# Reading a nanobody interface on a protein adenylyltransferase

A phenylalanine in a loop is the largest hydrophobic side chain at our site on the target, a protein adenylyltransferase. The rest of the site draws on helices, strands and other loops, with a mix of polar and nonpolar residues.

Target sequence: MSLYADVLEKRDDILRIAAGHGARTVRLFGSVVRGEETPESDIDLLVEFEPGRNLLDHVALVQDLENLLGRTVDVVTEGGLHWYIRDRIHREAVPL

The binder is a 123-residue nanobody, whose framework carries three variable loops, CDR1, CDR2 and CDR3. Numbering runs sequentially along each chain and follows no antibody scheme.

Starting nanobody: EVQLLESGGGEVQPGGSLRLSCAASGFDFDVILLSWYRQAPGKQREWVSVIWSDGRTFYAESVKGRFTISRDNAKNTLYLQMSSLRAEDTAVYYCAKIYYSTVDDVTSLRMYWGQGTLVTVKP

Predicted starting complex, target first:
Amino acid sequence: MSLYADVLEKRDDILRIAAGHGARTVRLFGSVVRGEETPESDIDLLVEFEPGRNLLDHVALVQDLENLLGRTVDVVTEGGLHWYIRDRIHREAVPL
Amino acid sequence: EVQLLESGGGEVQPGGSLRLSCAASGFDFDVILLSWYRQAPGKQREWVSVIWSDGRTFYAESVKGRFTISRDNAKNTLYLQMSSLRAEDTAVYYCAKIYYSTVDDVTSLRMYWGQGTLVTVKP
């Protein structure tokens, strides 16, 4: 089963966990979306946190998603995208 | 090669105290966000405390007033002073560094975990 299919299988759980930590918009990007992943690839998620959320919410979301998915999950905000690549990432990103 | 090594765990009676230590190496200790987490048997790992690079400290509600996080930059060591221990504090305690990693112009939040030290509070 592809990594993309694994993510989609757990979509409802991912969104529930994200909402619990105040992450409202969750999109998948990176090698998984481009079909370039290996069995060891990270899962890249672009998220938007509610106002008032802090570093601890971000950390907790990473921890919970890694526990759910059994691998490294990169939880990235808009500010974590260098301006040069921002348009490209937004074009490739897929809503969950 | 171990970057974070916890010690100081052991068995203690309810109401007792322990001090955990986390020896750090191989990175710039003074500028890293450092935290303690714990994992009870059969439970998810949960956050306990964090100390920011500017020295501010924050605690999970369940440990406020009982636990104190601190660090000694001269010794590159993070501490967790635990007091008024309860059975529900039984867990493996991990120190962690929280850092930003930039790969291919994407900056993400990463965590590096220590090996863990077991704290058992007897019933």
């Amino acid at each position: 089963m592809s990594l993309y299919a694994d993510v989609l299988e757990k979509r409802d759980d991912i969104l529930r966990i994200a909402a619990g930590h105040g992450a409202r918009t969750v999109r998948l990007f990176g090698s998984v979306v481009r079909g370039e992943e290996t069995p060891e690839s990270d899962i890249d998620l672009l998220v938007e946190f509610e106002p008032g959320r802090n570093l601890l919410d971000h950390v907790a979301l990473v921890q919970d998603l890694e526990n759910l998915l059994g691998r490294t999950v990169d939880v990235v905000t808009e500010g974590g995208l260098h301006w040069y690549i921002r348009d490209r990432i937004h074009r490739e990103a897929v809503p969950l | 090669e171990v970057q974070l090594l916890e010690s100081g765990g052991g068995e203690v009676q309810p109401g007792g105290s322990l001090r955990l230590s986390c020896a750090a190496s191989g990175f710039d200790f003074d500028v890293i966000l450092l935290s303690w987490y714990r994992q009870a048997p059969g439970k998810q790992r949960e956050w306990v405390s964090v100390i920011w690079s500017d020295g501010r400290t924050f605690y999970a509600e369940s440990v406020k007033g009982r636990f104190t996080i601190s660090r000694d930059n001269a010794k590159n060591t993070l501490y967790l002073q635990m007091s008024s221990l309860r059975a529900e504090d039984t867990a493996v305690y991990y120190c962690a560094k929280i850092y930003y990693s930039t790969v291919d112009d994407v900056t993400s939040l990463r965590m590096y975990w220590g090996q863990g030290t077991l704290v058992t509070v007897k019933p």

Every structure here is predicted, and every effect comes from comparing computed interface scores, with nothing measured in a lab. Each variant is judged against the parent sequence, meaning the best design so far, and its substitutions are carried forward only if it ranks higher.

## Along CDR3

The first variant, L109N+R110Y, replaces a leucine in the binder's CDR3 with a small amide and the adjacent arginine with an aromatic ring. The starting nanobody has no reliable placement on the target, so its residues have no assignable contacts. The pair is predicted to be deleterious. The variant's placement is uncertain too, leaving no structural explanation.

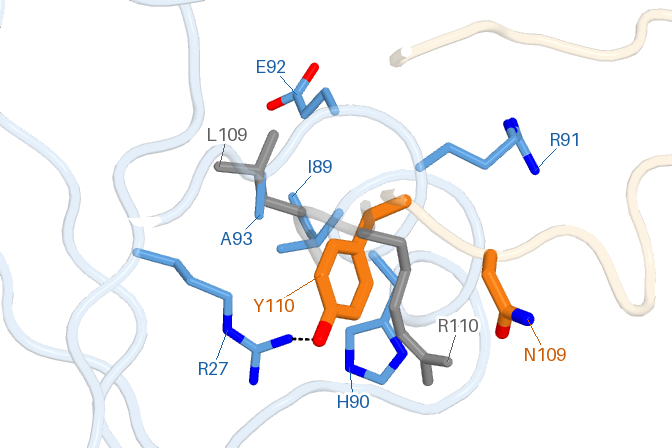
L109N+R110Y near target R27 and I89 to A93, with the old binder laid onto the new pose, old side chains in gray, new ones in orange and target residues in blue. The close-ups each come from a single predicted structure, whose polar contacts are dashed; the text follows the consensus of the predictions, so the two can differ.

V106E+L109N trades two hydrophobic CDR3 side chains for an acid and an amide. The predicted effect is negative. Losing nonpolar surface may matter, but there is no dependable pose against which to check that idea.

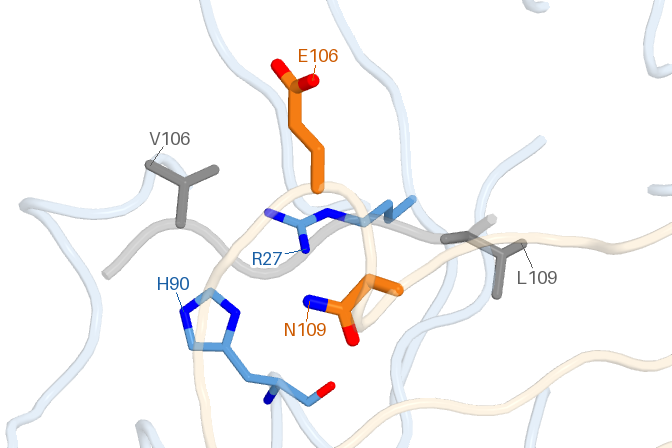
V106E+L109N beside target R27 and H90, with the old binder laid onto the new pose.

I98R+D104K makes CDR3 more positive, putting basic residues in place of an isoleucine and an aspartate. This variant is inferior by the score. Its position on the target remains unresolved, and neither substitution can be singled out.

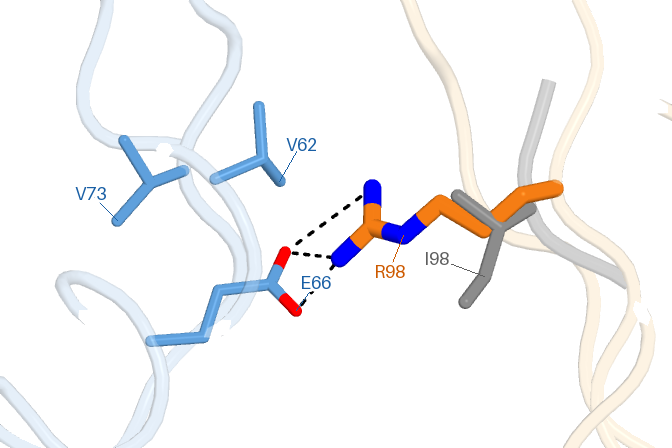
I98R near target V62, E66 and V73, with the old binder superposed on the new pose.

Y100I+L109M keeps two CDR3 positions largely nonpolar while changing their shapes, from a ring to a branched chain and from a branched chain to a flexible one. It is predicted to destabilize the complex. No trustworthy contacts emerge to say why.

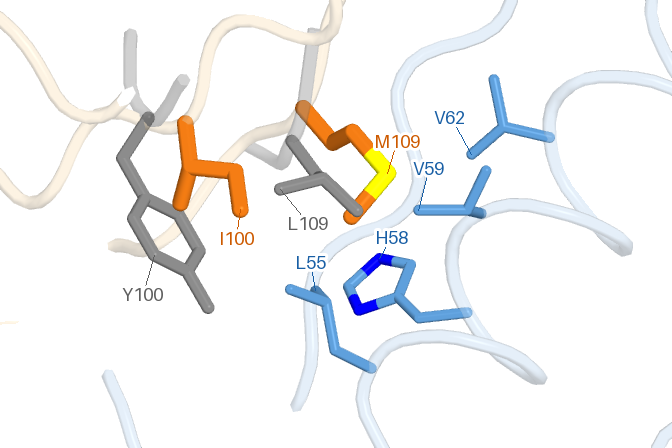
Y100I+L109M with target L55, H58, V59 and V62.

V106F+L109T enlarges the binder's valine to an aromatic ring and shortens its leucine to a more polar threonine. The combination is predicted to be deleterious, again without a settled pose to interpret. The starting design is still the parent sequence.

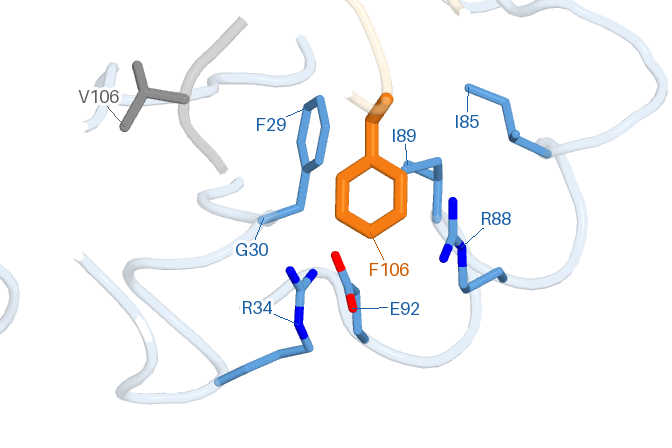
V106F near target F29, R34, I85 and I89, with the old binder laid onto the new pose.

D105G removes an acidic side chain from the middle of CDR3, where the aspartate has no known partner. It is predicted to stabilize the complex and becomes part of the parent sequence. The nanobody now takes a well-defined position, with a backbone-to-backbone hydrogen bond between its G105 and target H82.

Glycine can adopt backbone angles that other residues find costly, which may let the loop lie against the target. Removing a negative charge could also help at a site that includes target D42 and D74.

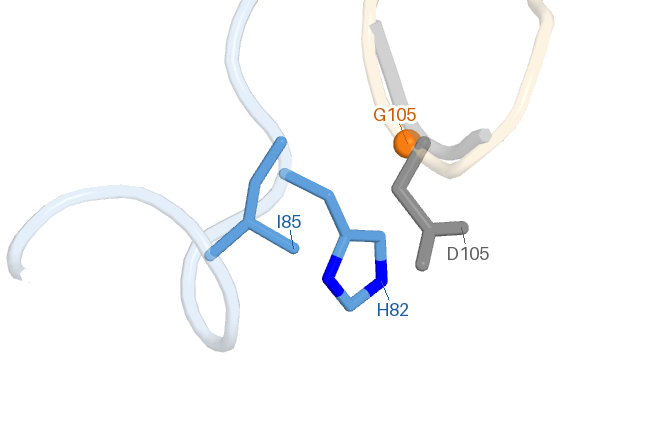
D105G beside target H82 and I85.

## The binder's loops and their target neighbors

G105S+S108N adds a small side chain to the glycine bonded to target H82, and enlarges a serine that rests against target D74. The predicted effect is strongly negative, and the pose becomes uncertain. A need for glycine at binder position 105 would fit, although the asparagine could also be responsible.

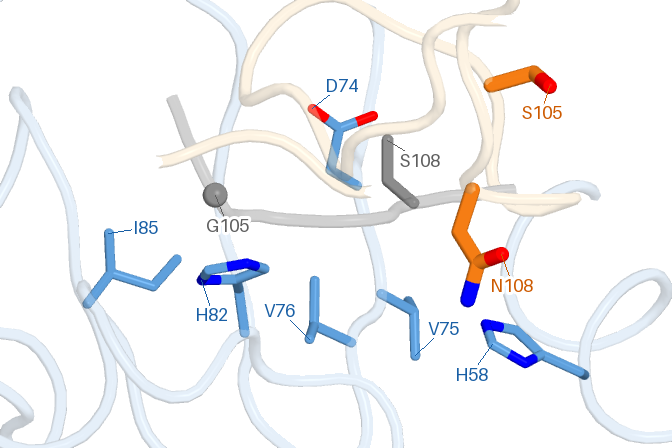
G105S+S108N with target H58, D74, V76, H82 and I85.

D28T+V106F changes a CDR1 aspartate with no consistent target contact, along with the CDR3 valine nestled among target F29, V76 and L81. The variant is far inferior by the score and cannot be placed reliably. The ring may be hard to accommodate in this parent sequence, or the threonine may disturb CDR1. The pair does not separate these possibilities.

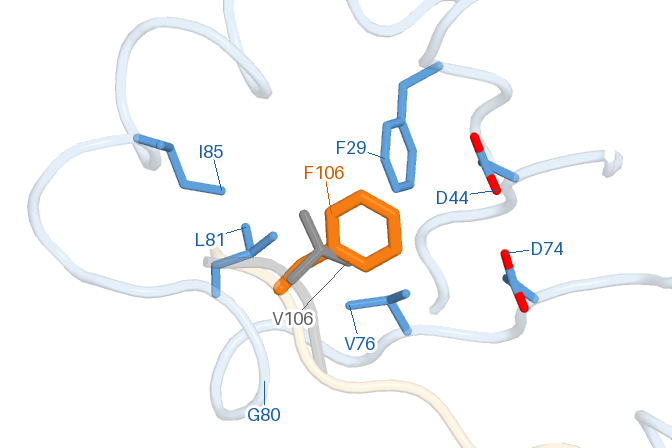
V106F among target F29, D74, V76, L81 and I85.

L109F acts alone on the binder leucine that lies against target L55, H58 and V59, a helical surface. It is predicted to destabilize the complex severely, and no clear binding geometry survives. Since both side chains are hydrophobic, shape is the likely issue: a broad, flat ring may not sit where a branched leucine does.

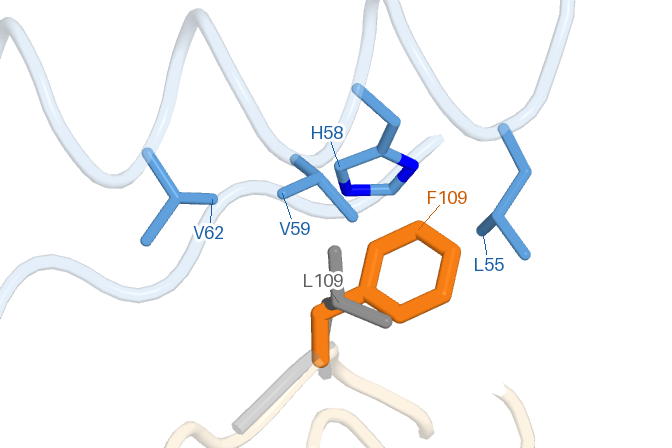
L109F with target L55, H58, V59 and V62.

V106Y puts a phenol in place of the valine that meets target F29, V76 and L81. The substitution is predicted to be deleterious. The tyrosine still touches target F29 and V76, reaches I85 and hydrogen bonds to D44, but it leaves L81, while binder T107 stops packing against target G80. The new bond may not repay the cost of drawing a hydroxyl out of water into a mostly nonpolar patch.

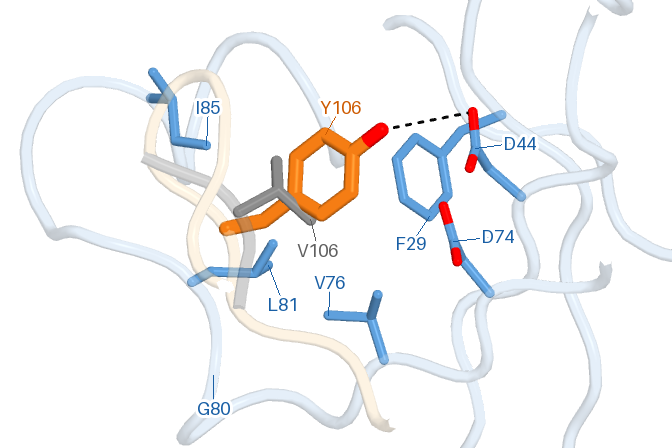
V106Y among target F29, D44, V76, G80, L81 and I85.

F58I+L109G shrinks a CDR2 phenylalanine that only grazes target L56 and removes the leucine side chain facing target L55, H58 and V59. The predicted effect is large and negative, with the nanobody's placement left in doubt. Lost packing on the helix is a plausible cause, though F58I may contribute.

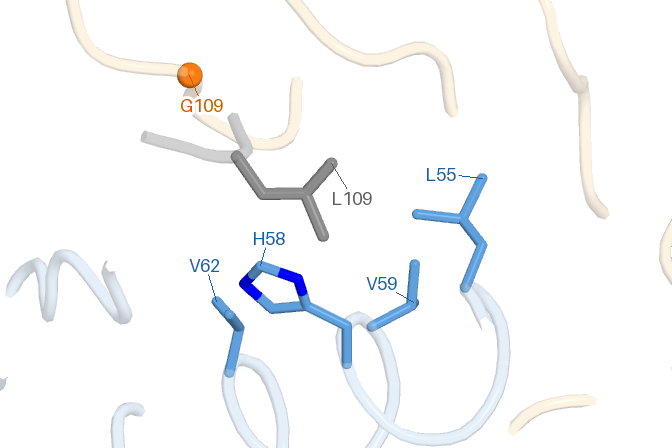
L109G near target L55, H58, V59 and V62, with the variant laid onto the earlier design's pose.

G105Q+R110W replaces both the glycine bonded to target H82 and the arginine that forms salt bridges with target D42 and D74. It is predicted to be highly deleterious and yields no credible pose. Tryptophan cannot supply the charge that complements those acids, and glutamine may restrict the loop, so either could account for the drop.

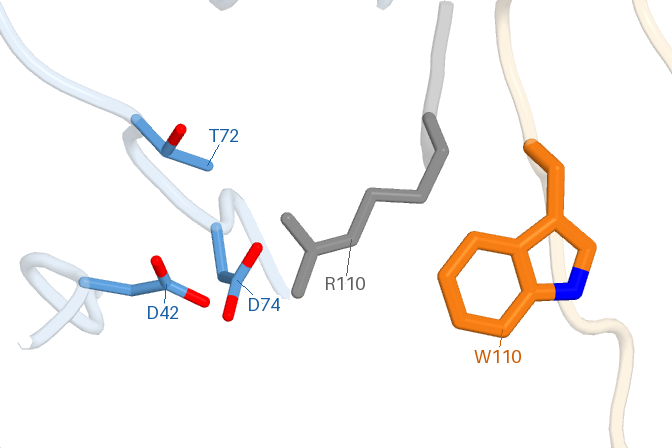
R110W near target D42, T72 and D74, with the variant laid onto the earlier design's pose.

## The helical face around target L56 and V59

W52Q+M111F exchanges a CDR2 tryptophan lying against target L55 for glutamine, and a CDR3 methionine touching target V59 for phenylalanine. The variant is superior by the score, so both substitutions join the parent sequence.

Binder F111 now covers target V62 as well as V59. Binder Q52 only brushes target L56, and the framework's W47 loses its contact with that leucine. Wider coverage of the helix by the new ring may outweigh these losses, but removing the bulky tryptophan could be helpful in itself.

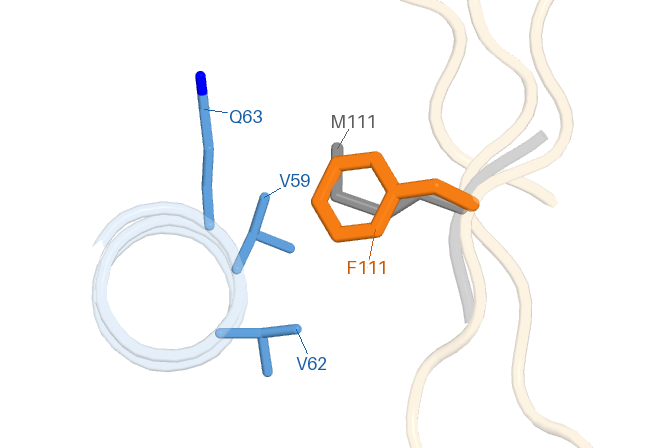
M111F with target V59, V62 and Q63.

V50P+Y100R puts proline at a CDR2 valine that contacts target L56, and arginine at a CDR3 tyrosine that contacts target L55. The pair is predicted to be beneficial, and both are carried forward.

Binder P50 keeps the contact with target L56, whereas R100 hardly reaches target L55. Elsewhere, binder L33 gains target V59 and binder W47 gains target L56 and V59, while binder L109 gives up target L55. This suggests that the nanobody settles differently on the helix, with the benefit arising through residues that have not changed. Which substitution drives it is unknown.

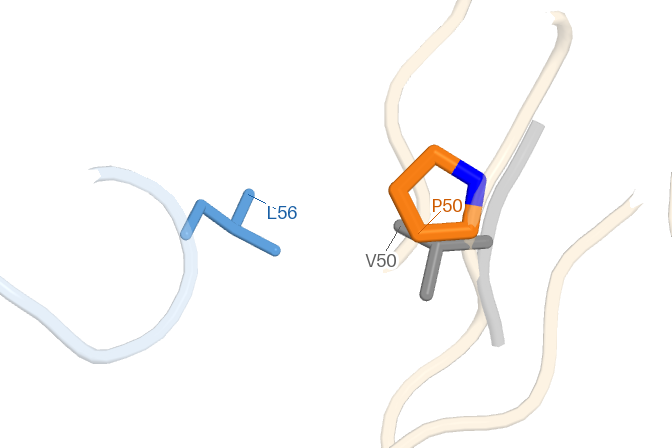
V50P beside target L56.

L109D introduces an acid at the binder leucine that now rests on target H58, V59 and V62. It is predicted to destabilize the complex greatly, and the pose is no longer dependable. A carboxylate is costly to strip of water, and the target's valines probably offer little in return.

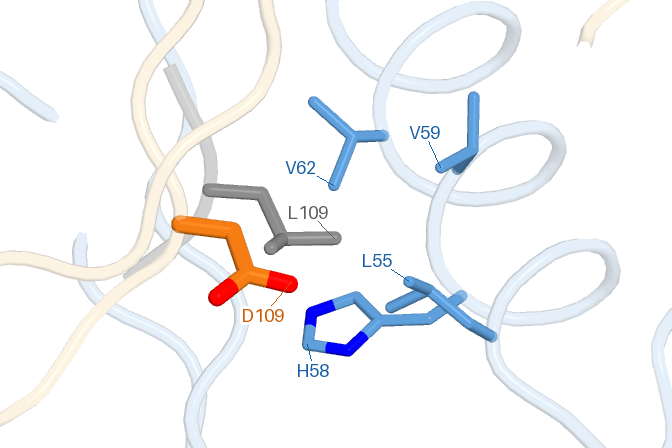
L109D with target L55, H58, V59 and V62.

## The strand and loops around target F29 and D74

Q52P+V106E alters the CDR2 glutamine at the fringe of target L56 and the valine seated against target F29, V76 and L81. The result is far inferior by the score. Binder P52 stays just as peripheral, while E106 loses the valine's partners, touches target I85 and comes close to target D74. Repulsion between the acids, together with lost packing, is the likelier explanation, although a backbone effect from proline cannot be excluded.

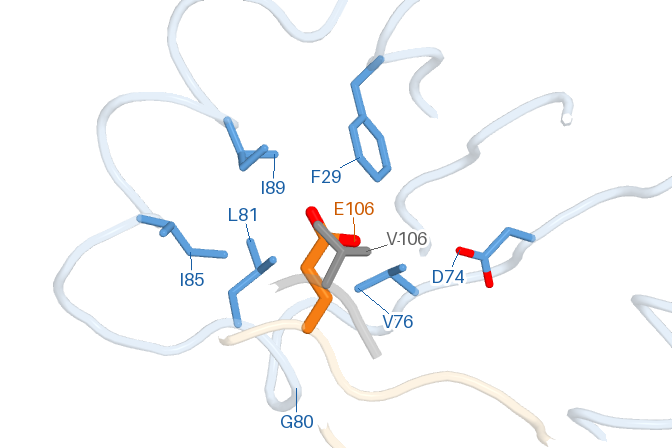
V106E among target F29, D74, V76, L81 and I85.

F58Y+V106F adds a hydroxyl to the CDR2 ring that skims target L56 and enlarges the same valine beside target F29, V76 and L81. The pair is predicted to be neutral, and the parent sequence stays as it is.

Binder Y58 makes fuller contact with target L56, and F106 meets target F29, D74, V76 and I85. However, binder T107 and L109 lose their packing against target G80 and V62, respectively, so gains and losses may cancel. The contrast with D28T+V106F suggests that the outcome depends on the accompanying substitution or on the parent sequence.

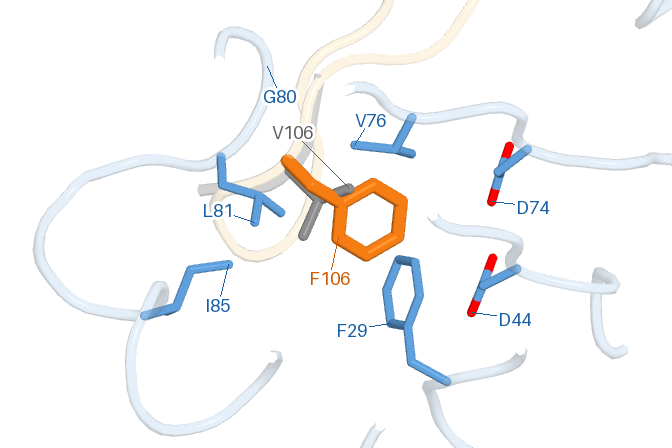
V106F with target F29, D74, V76, G80, L81 and I85.

T107Q+R110Q places glutamine at two CDR3 positions. The threonine touches target G80 and shares a backbone hydrogen bond with it, and the arginine pairs with target D42 and D74. The predicted effect is negative.

Binder Q107 preserves both interactions with target G80. In contrast, Q110 makes only a glancing contact with target D74, and binder S108 loses its hydrogen bond to that aspartate. The missing salt bridges are the probable cost, though R110Q is not tested alone.

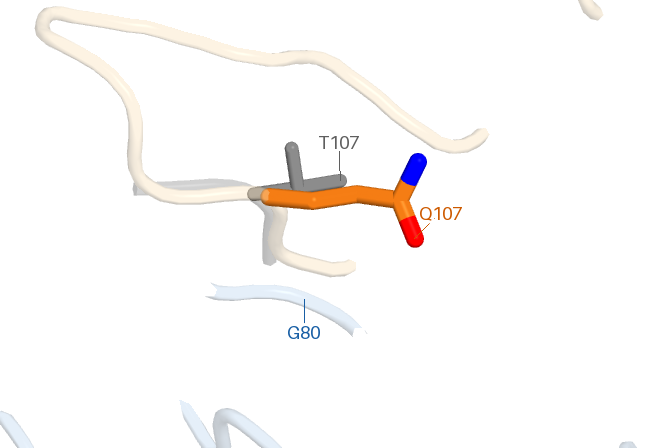
T107Q beside target G80.

V106F+T107I enlarges the valine facing target F29, V76 and L81 and makes the threonine beside target G80 fully nonpolar. The variant is about level with the parent sequence by the score and is not retained.

Binder F106 keeps the valine's partners and adds target D74 and I85. Binder I107 maintains the packing and the hydrogen bond with target G80, as suits a bond made by the backbone. Possibly offsetting the extra contacts, binder D104 moves near the like-charged target D42 and D74, and binder L109 loses target V62.

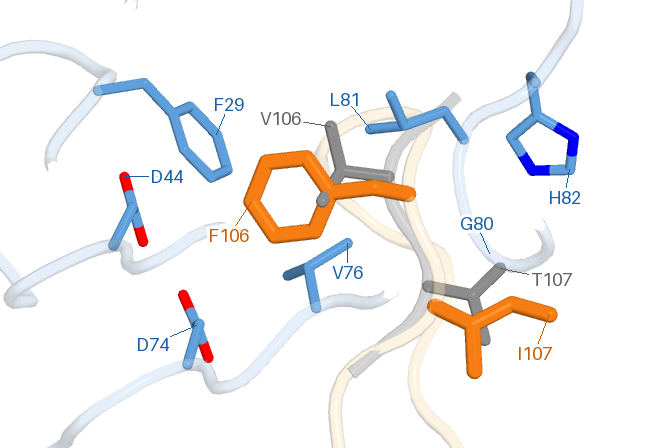
V106F+T107I with target F29, D74, V76, G80, L81 and H82.

## The interface as a whole

The best design overall carries V50P+W52Q+Y100R+D105G+M111F. It is far superior to the start by the score, and its interface is predicted with confidence.

Final nanobody: EVQLLESGGGEVQPGGSLRLSCAASGFDFDVILLSWYRQAPGKQREWVSPIQSDGRTFYAESVKGRFTISRDNAKNTLYLQMSSLRAEDTAVYYCAKIYRSTVDGVTSLRFYWGQGTLVTVKP

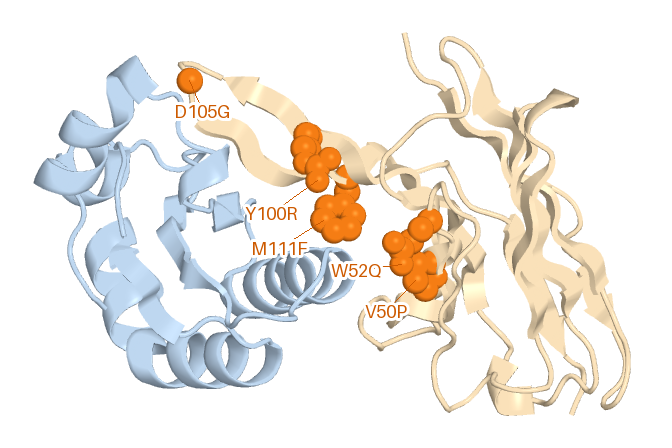
The final complex, with the target in pale blue, the binder in pale orange and side chains that differ from the start as orange spheres.

On the target's helical face, the predictions favor broad hydrophobic coverage. Binder I32, L33, W47, P50 and I98 together cover target L55, L56, V59 and A60, while framework Y37 and Q44 meet target Q63 and N67. Binder L109 and F111 both reach target V59 and V62. Leucine is the preferred side chain at 109, where every variant with a replacement ranks lower, and phenylalanine or aspartate alone ranks far lower. Support for binder P50, Q52, R100 and F111 comes only from paired substitutions.

Along the target's strand and loops, the predictions favor a CDR3 whose backbone bonds to target H82 and G80, with glycine at binder position 105. The bond at 107 persists with threonine, glutamine or isoleucine. Position 106 suits a nonpolar side chain against target F29, V76 and L81: valine suffices, and phenylalanine at best breaks even. Binder S108 offers a hydrogen bond to target D74, and R110 offers a positive charge to target D42 and D74.

The predictions argue against a side chain at binder position 105, an acid or a phenol at 106, a change of shape or polarity at 109, and loss of the charge at 110. They favor nonpolar packing on the helix, a loop free to pair its backbone with the target, and an arginine facing the target's aspartates.